Q: The target is the ribosomal silencing factor RsfS from Actinomycetota: MKSQWIELALQAINDKLGEETSVVDVGDVIGITDHFVITCGRNTRQVRAIVEEIEDAIKKGTGPSPRRIEGLTDFKWVLMDYGDFVVHVFDLKEHEHYQLDKLWSDAPTEKIV

The starting binder is a nanobody: EVQLVESGGGLVQPGGSLRLSCAASGFKFAIYAMSWVRQAPGKGLEWVATIYDFLNIEDYVDSVKGRFTISRDNAKKSLYLQMNSLRAEDTAVYYCARSIGRHITNMYRGQGTLVTVSS

A model of the two together, with the target as the first chain:
């Protein structure tokens, strides 16, 4: 079952026009977190906007602060660790570099358009 | 505290193989991308490879493609680099790193592990 805060994150992503968004169920594989939320911005400014909107939306919904955020020096790949779920926000150029056509994983994945 | 400890380096002849290991502690290993970087004598740091299994990312610098294989064991909090068909230009100190993409944003742990390929 997805965390209620994931829905707020997905709304924030949509509001900031995040692209290539997916939710990956990793609970059976990792055991210390249940879901990854993955999205892209077209440039580092949009990545920053998405990250800020996610944090703001969850806070306004009386949700938790992230336990840790990394990648804030250049906004090419930002990790937001909320515990039960982790958000990954990529600059689209960085995501293409990692050959995202290989996102075929064994973990159940829900694509968000 | 974040700790990363590299091992498995040594002296090897050209064409030989080595397997490097990295033991991680002090952080949620499974949620991070992990990388190997290297520093040849008198040179700067060079990114070698990155792995993040849940995004199906395995990426390598062109000079090692087909020869090196990065892998990880999340249960053991360990990162590995299998290095085959070694060349003199692979001589370097190898460091494991918790990474965001190809850019190393975290502190290394330990002193790295030296790989020497005699030509």
């Amino acid at each position: 079952m997805k965390s209620q805060w994931i829905e707020l994150a997905l709304q924030a992503i949509n509001d900031k026009l995040g692209e290539e968004t997916s939710v990956v169920d990793v609970g059976d594989v990792i055991g210390i977190t249940d879901h990854f939320v993955i999205t892209c911005g077209r440039n580092t400014r949009q990545v920053r906007a998405i990250v800020e909107e996610i944090e703001d939306a969850i806070k306004k919904g009386t949700g938790p602060s992230p336990r840790r955020i990394e990648g804030l020096t250049d906004f090419k790949w930002v990790l937001m660790d909320y515990g039960d779920f982790v958000v990954h926000v990529f600059d689209l150029k960085e995501h293409e570099h990692y050959q995202l056509d290989k996102l075929w994983s064994d973990a159940p994945t829900e694509k968000i358009v | 505290e974040v700790q990363l400890v590299e091992s498995g380096g040594g002296l090897v002849q050209p064409g030989g193989s080595l397997r490097l290991s990295c033991a991680a502690s002090g952080f949620k290993f499974a949620i991070y991308a992990m990388s190997w970087v290297r520093q040849a004598p008198g040179k700067g740091l060079e990114w070698v490879a990155t792995i993040y299994d849940f995004l199906n990312i395995e990426d390598y610098v062109d000079s090692v493609k087909g020869r090196f294989t990065i892998s990880r064991d999340n249960a053991k909090k360990s990162l590995y680099l299998q290095m085959n068909s070694l060349r003199a230009e692979d001589t370097a100190v190898y460091y494991c790193a918790r990474s965001i993409g190809r850019h190393i944003t975290n502190m290394y742990r330990g002193q790295g592990t030296l790989v020497t390929v005699s030509s």

Where do they meet?

A: The nanobody's loops cover target strands bearing Phe36, Trp77 and Leu79, and reach helical residues such as His97 and Tyr98. Numbering is sequential along each chain, not an antibody scheme. All structures and outcomes here are computed, not measured.

Q: In CDR2, binder Phe54 rests against target Val29, Ile30 and Phe36. Would Phe54Met be a gain or a loss for binding?

A: A large predicted gain, and it becomes the baseline. Met54 keeps target Val29 and Phe36, and binder Leu55 now reaches Phe36 too, though binder Asn56 loses a hydrogen bond to the target backbone. A flexible chain may fit this hydrophobic patch better than a rigid ring.

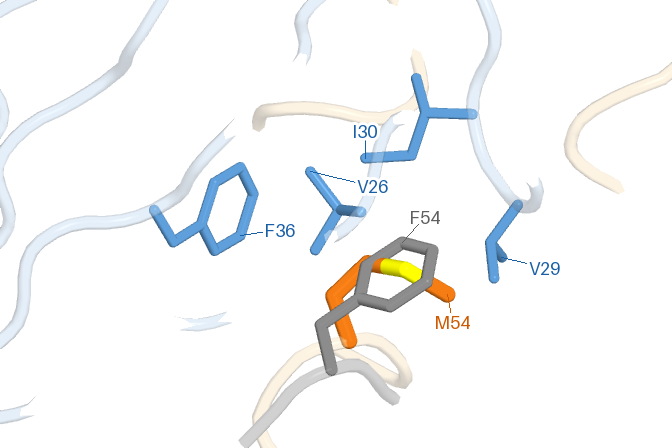
Phe54Met, with the old side chain gray, the new one orange, and target Val26, Val29, Ile30 and Phe36 blue. These views use one predicted model apiece and draw its polar contacts as dashes; the text follows the consensus of the predictions, so the two can differ.

Q: In CDR1, binder Ala33 touches target Trp77. Does Ala33Pro help or hurt?

A: It is predicted to help, and is carried forward. Proline keeps that contact, while binder Leu55 picks up target Leu103. The ring may steady the loop.

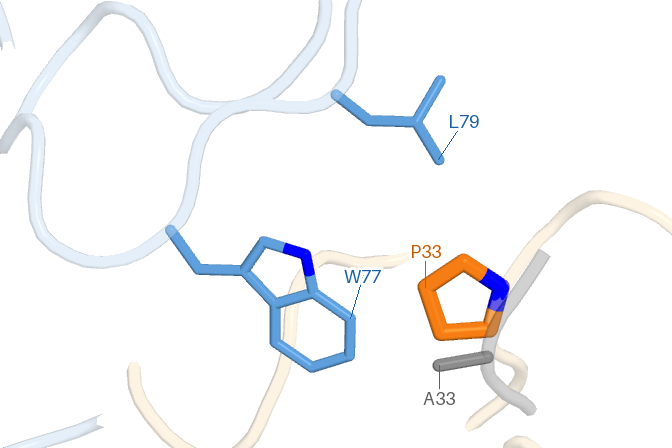
Ala33Pro beside target Trp77 and Leu79.

Q: Binder Asp59 hydrogen-bonds to target His97 and lies against it and Tyr98. Which binds more tightly, the Asp59Leu variant or the baseline?

A: The baseline, by a wide predicted margin. The variant cannot be placed reliably, perhaps because leucine cannot make that hydrogen bond.

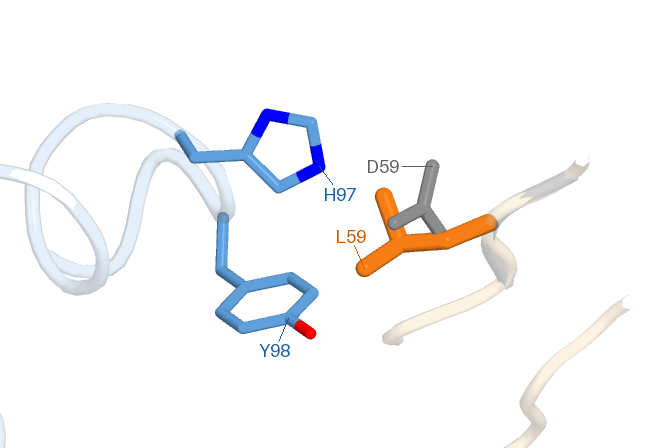
Asp59Leu with target His97 and Tyr98.

Q: Binder Tyr52 contacts target Phe36 and Trp77 and hydrogen-bonds to His88. In CDR3, Arg102 makes a salt bridge with target Glu94 and a hydrogen bond to His97. Does Tyr52Asn + Arg102Lys improve recognition?

A: No, predicted recognition worsens sharply, with no dependable binding position. Lost aromatic packing or lysine's shorter reach could be responsible.

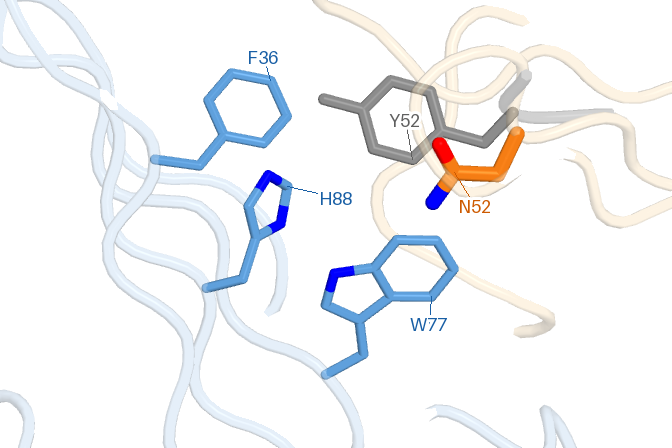
Tyr52Asn with target Phe36, Trp77 and His88.

Q: Binder Ala30 grazes target Ile30, while binder Arg102 engages Glu94 and His97. Could Ala30Ser + Arg102Thr give a tighter hold?

A: No, a much looser one is expected. Ser30 only brushes target Ile30 and Ile32, and Thr102 has no stable partner. The missing salt bridge is a likely cause, though this variant does not isolate it.

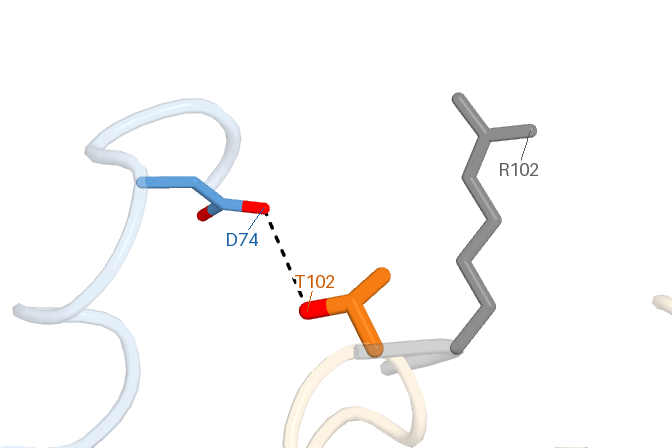
Arg102Thr with target Asp74.

Q: Binder Tyr32 lies against target Arg68 and Leu79 and hydrogen-bonds to Asp81. Is Tyr32Asn a gain or a loss?

A: A large computed loss, leaving the binder's placement uncertain. Asparagine is probably too short to supply both the packing and the bond.

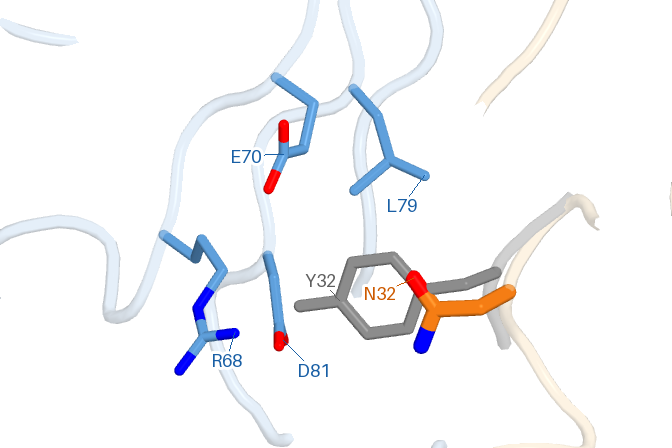
Tyr32Asn with target Arg68, Glu70, Leu79 and Asp81.

Q: Binder Leu55 nestles among target Phe36, Ile38, His88, Phe90 and Leu103, and binder Ile57 meets Trp77 and Tyr98. Does Leu55Trp + Ile57Phe help or hurt?

A: It hurts badly in the prediction, and no convincing arrangement emerges. One or both rings may be too bulky.

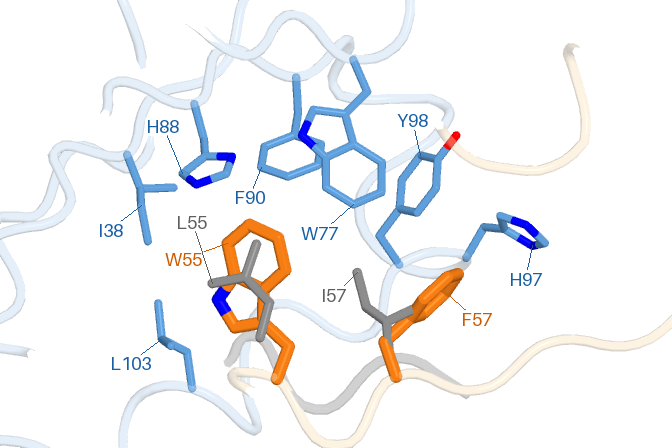
Leu55Trp + Ile57Phe with target Ile38, Trp77, His88, Phe90, His97, Tyr98 and Leu103.

Q: Binder Tyr52 meets target Phe36, Trp77 and His88, and binder Ile100 meets Glu70, Trp77 and Leu79. Which binds more tightly, Tyr52Ile + Ile100Lys or the baseline?

A: The baseline is predicted to. The variant docks differently, with Ile52 on target Ile32 and Lys100 on target Asp28 and Gly31. Disrupted packing around Trp77 may drive the shift.

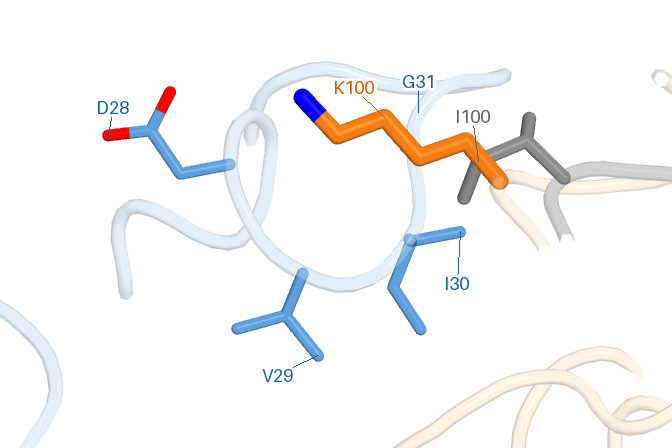
Ile100Lys with target Asp28, Val29, Ile30 and Gly31.

Q: Does Arg102Ser alone, replacing the binder's link to target Glu94 and His97, improve recognition?

A: No, modelled recognition is far worse. Serine makes no lasting contact, and binder His103 trades its hydrogen bond to target Glu94 for one to Asp74. Arginine's reach and charge seem to matter.

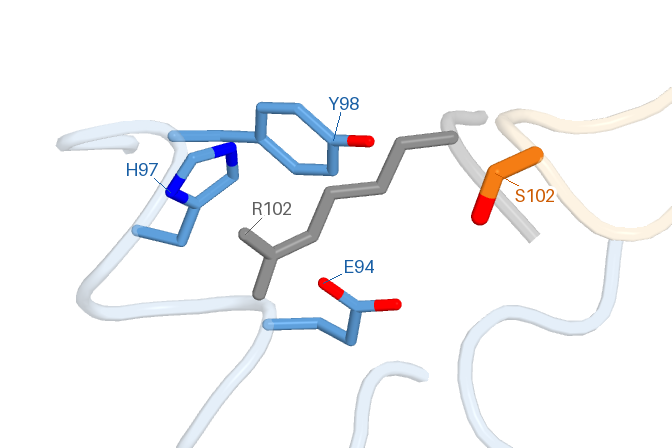
Arg102Ser with target Glu94, His97 and Tyr98.

Q: Binder Tyr52 touches target Phe36 and Trp77 and bonds to His88; binder His103 touches Lys76 and bonds to Glu94. Could Tyr52Leu + His103Asn tighten the hold?

A: Yes, the predicted hold is tighter, and both mutations join the baseline. Leu52 keeps only target Trp77, while Asn103 hydrogen-bonds to target Thr73 and Asp74. Binder Ile31 gains target Phe36, Ile57 gains Leu100, and Lys28 bonds to the Gly83 backbone. These additions may outweigh the lost bonds, including binder Arg102's to His97, but neither mutation can be credited alone.

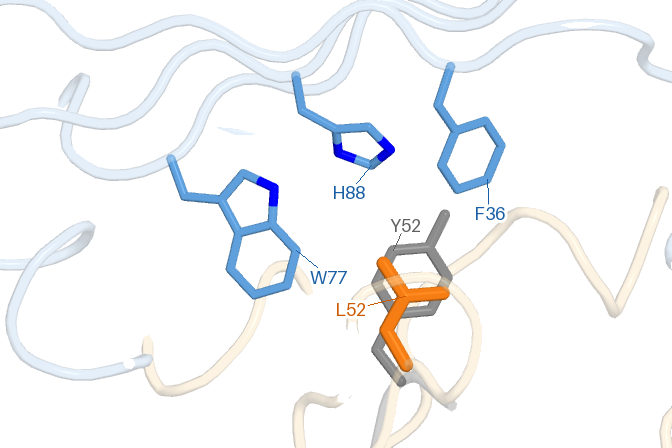
Tyr52Leu with target Phe36, Trp77 and His88.

Q: Binder Leu55 fills the pocket containing target His88 and Phe90, and binder Gly101 skims Trp77 and Tyr98. Would Leu55Ile + Gly101Ser be a gain or a loss?

A: A large predicted loss. Ile55 misses His88 and Phe90, while Ser101 adds little. Binder Arg98 loses its salt bridge to target Glu70, and Asn103 its bond to Asp74. Altered branching or a less pliable CDR3 could be to blame.

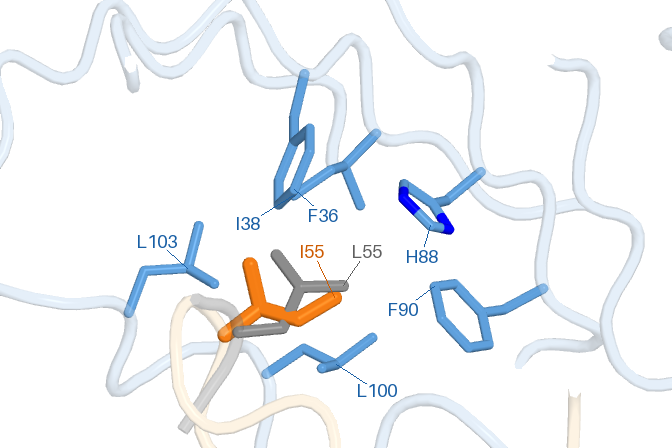
Leu55Ile with target Phe36, Ile38, His88, Phe90, Leu100 and Leu103.

Q: Binder Pro33 sits on target Trp77 and Leu79. Does Pro33Met help or hurt?

A: It is expected to hurt greatly. Methionine retains only Trp77. With proline also ahead of alanine, a compact, rigid residue seems preferred.

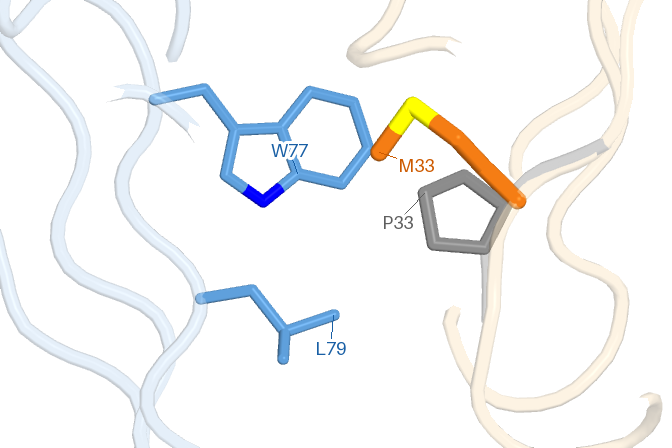
Pro33Met beside target Trp77 and Leu79.

Q: Binder Asn56 hardly reaches target Leu103, and binder Arg98 pairs with Glu70 near the target's similarly charged Arg68. Which binds more tightly, Asn56Val + Arg98Ser or the baseline?

A: The baseline, by far, in the prediction. The variant has no trustworthy placement. Losing the salt bridge may cost more than easing repulsion saves, though valine could also contribute.

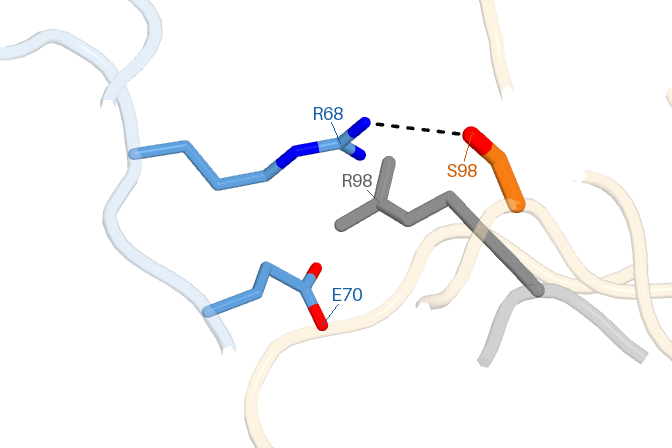
Arg98Ser with target Arg68 and Glu70.

Q: Binder Lys28 touches target Ile32 and bonds to the Gly83 backbone, close to positively charged Arg67. Does Lys28Phe improve recognition?

A: No, computed recognition worsens. Phenylalanine contacts target Ile32 and Arg67, but its side chain cannot hydrogen-bond, which may explain the drop. Binder Pro33 also loses target Leu79.

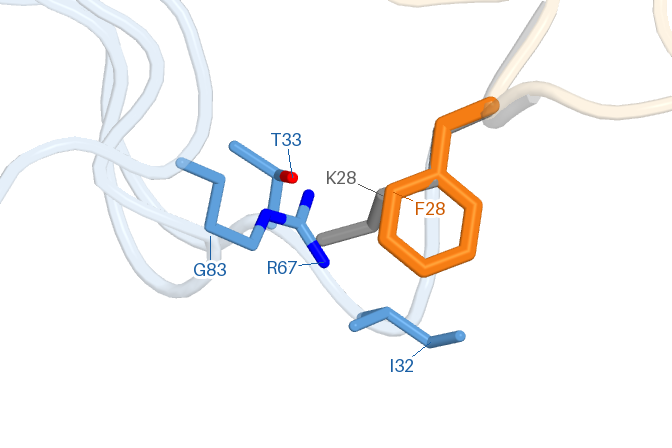
Lys28Phe with target Ile32, Thr33, Arg67 and Gly83.

Q: Binder Ile100 leans on target Trp77 and Leu79. Could Ile100Tyr give a tighter hold?

A: No, the modelled hold is much looser. Tyrosine keeps both partners and adds target Glu70, so the contacts do not explain the result.

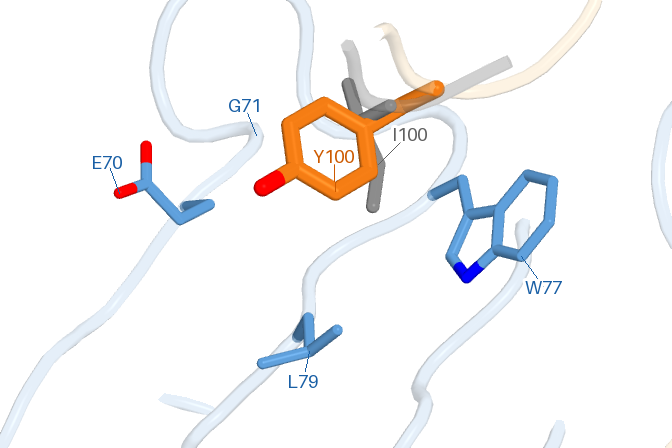
Ile100Tyr with target Glu70, Gly71, Trp77 and Leu79.

Q: Binder Arg102 pairs with target Glu94 and rests on His97. Is Arg102Leu a gain or a loss?

A: A large predicted loss. Leucine finds no consistent partner, suggesting that hydrophobic bulk cannot replace the charge pair.

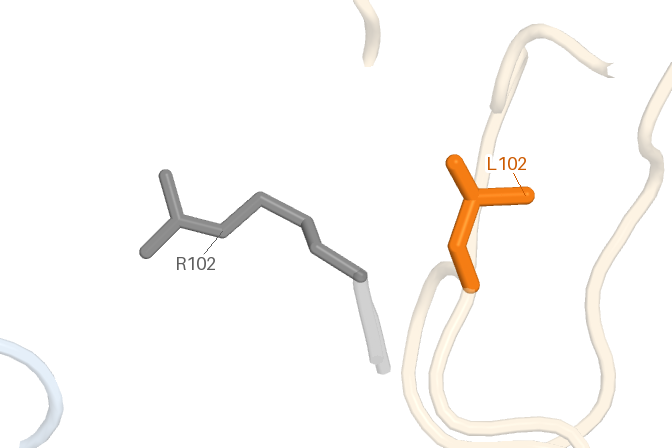
Close-up of Arg102Leu.

Q: And does Arg102Tyr, at that same binder position facing target Glu94 and His97, help or hurt?

A: It is predicted to hurt severely. Tyrosine hydrogen-bonds to Glu94, apparently a poor substitute for a salt bridge. Binder Lys28 and Ala30 also lose their links to target Gly83 and Ile30, respectively.

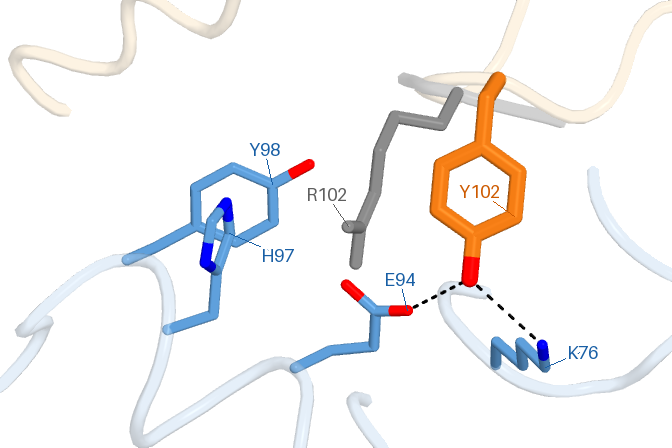
Arg102Tyr with target Lys76, Glu94, His97 and Tyr98.

Q: Which design ranks best overall?

A: Ala33Pro + Tyr52Leu + Phe54Met + His103Asn, which has a confidently predicted interface and ranks far above the start: EVQLVESGGGLVQPGGSLRLSCAASGFKFAIYPMSWVRQAPGKGLEWVATILDMLNIEDYVDSVKGRFTISRDNAKKSLYLQMNSLRAEDTAVYYCARSIGRNITNMYRGQGTLVTVSS

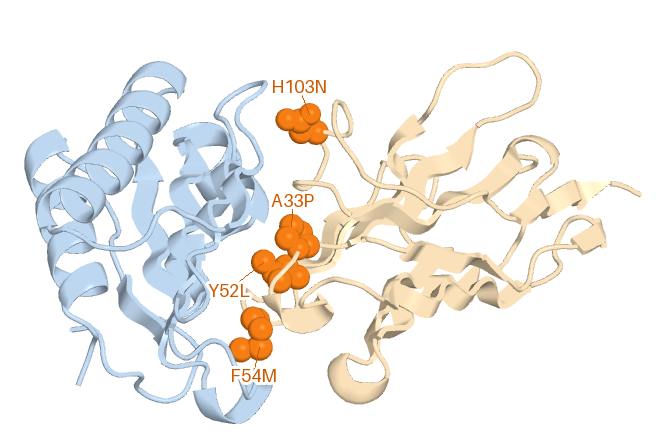
The final complex, with the target pale blue, the binder pale orange and side chains differing from the start as orange spheres.

Q: What does this target want from a binder?

A: The predictions favor moderately sized hydrophobic side chains over the target's Phe36, Trp77 and Leu79 surface: flexible Met54, rigid Pro33, and aliphatic Leu55, Ile57 and Ile100. Binder Leu52 and Asn103 are supported as a pair.

Around that core, they favor polar partners: binder Arg102 for target Glu94, Asp59 for His97, Tyr32 for Asp81, Lys28 for the Gly83 backbone and, less certainly, Arg98 for Glu70. They argue against replacing Arg102, giving up these polar links for hydrophobic contact, or placing aromatic rings at binder positions 54 and 100, or at 55 and 57 together.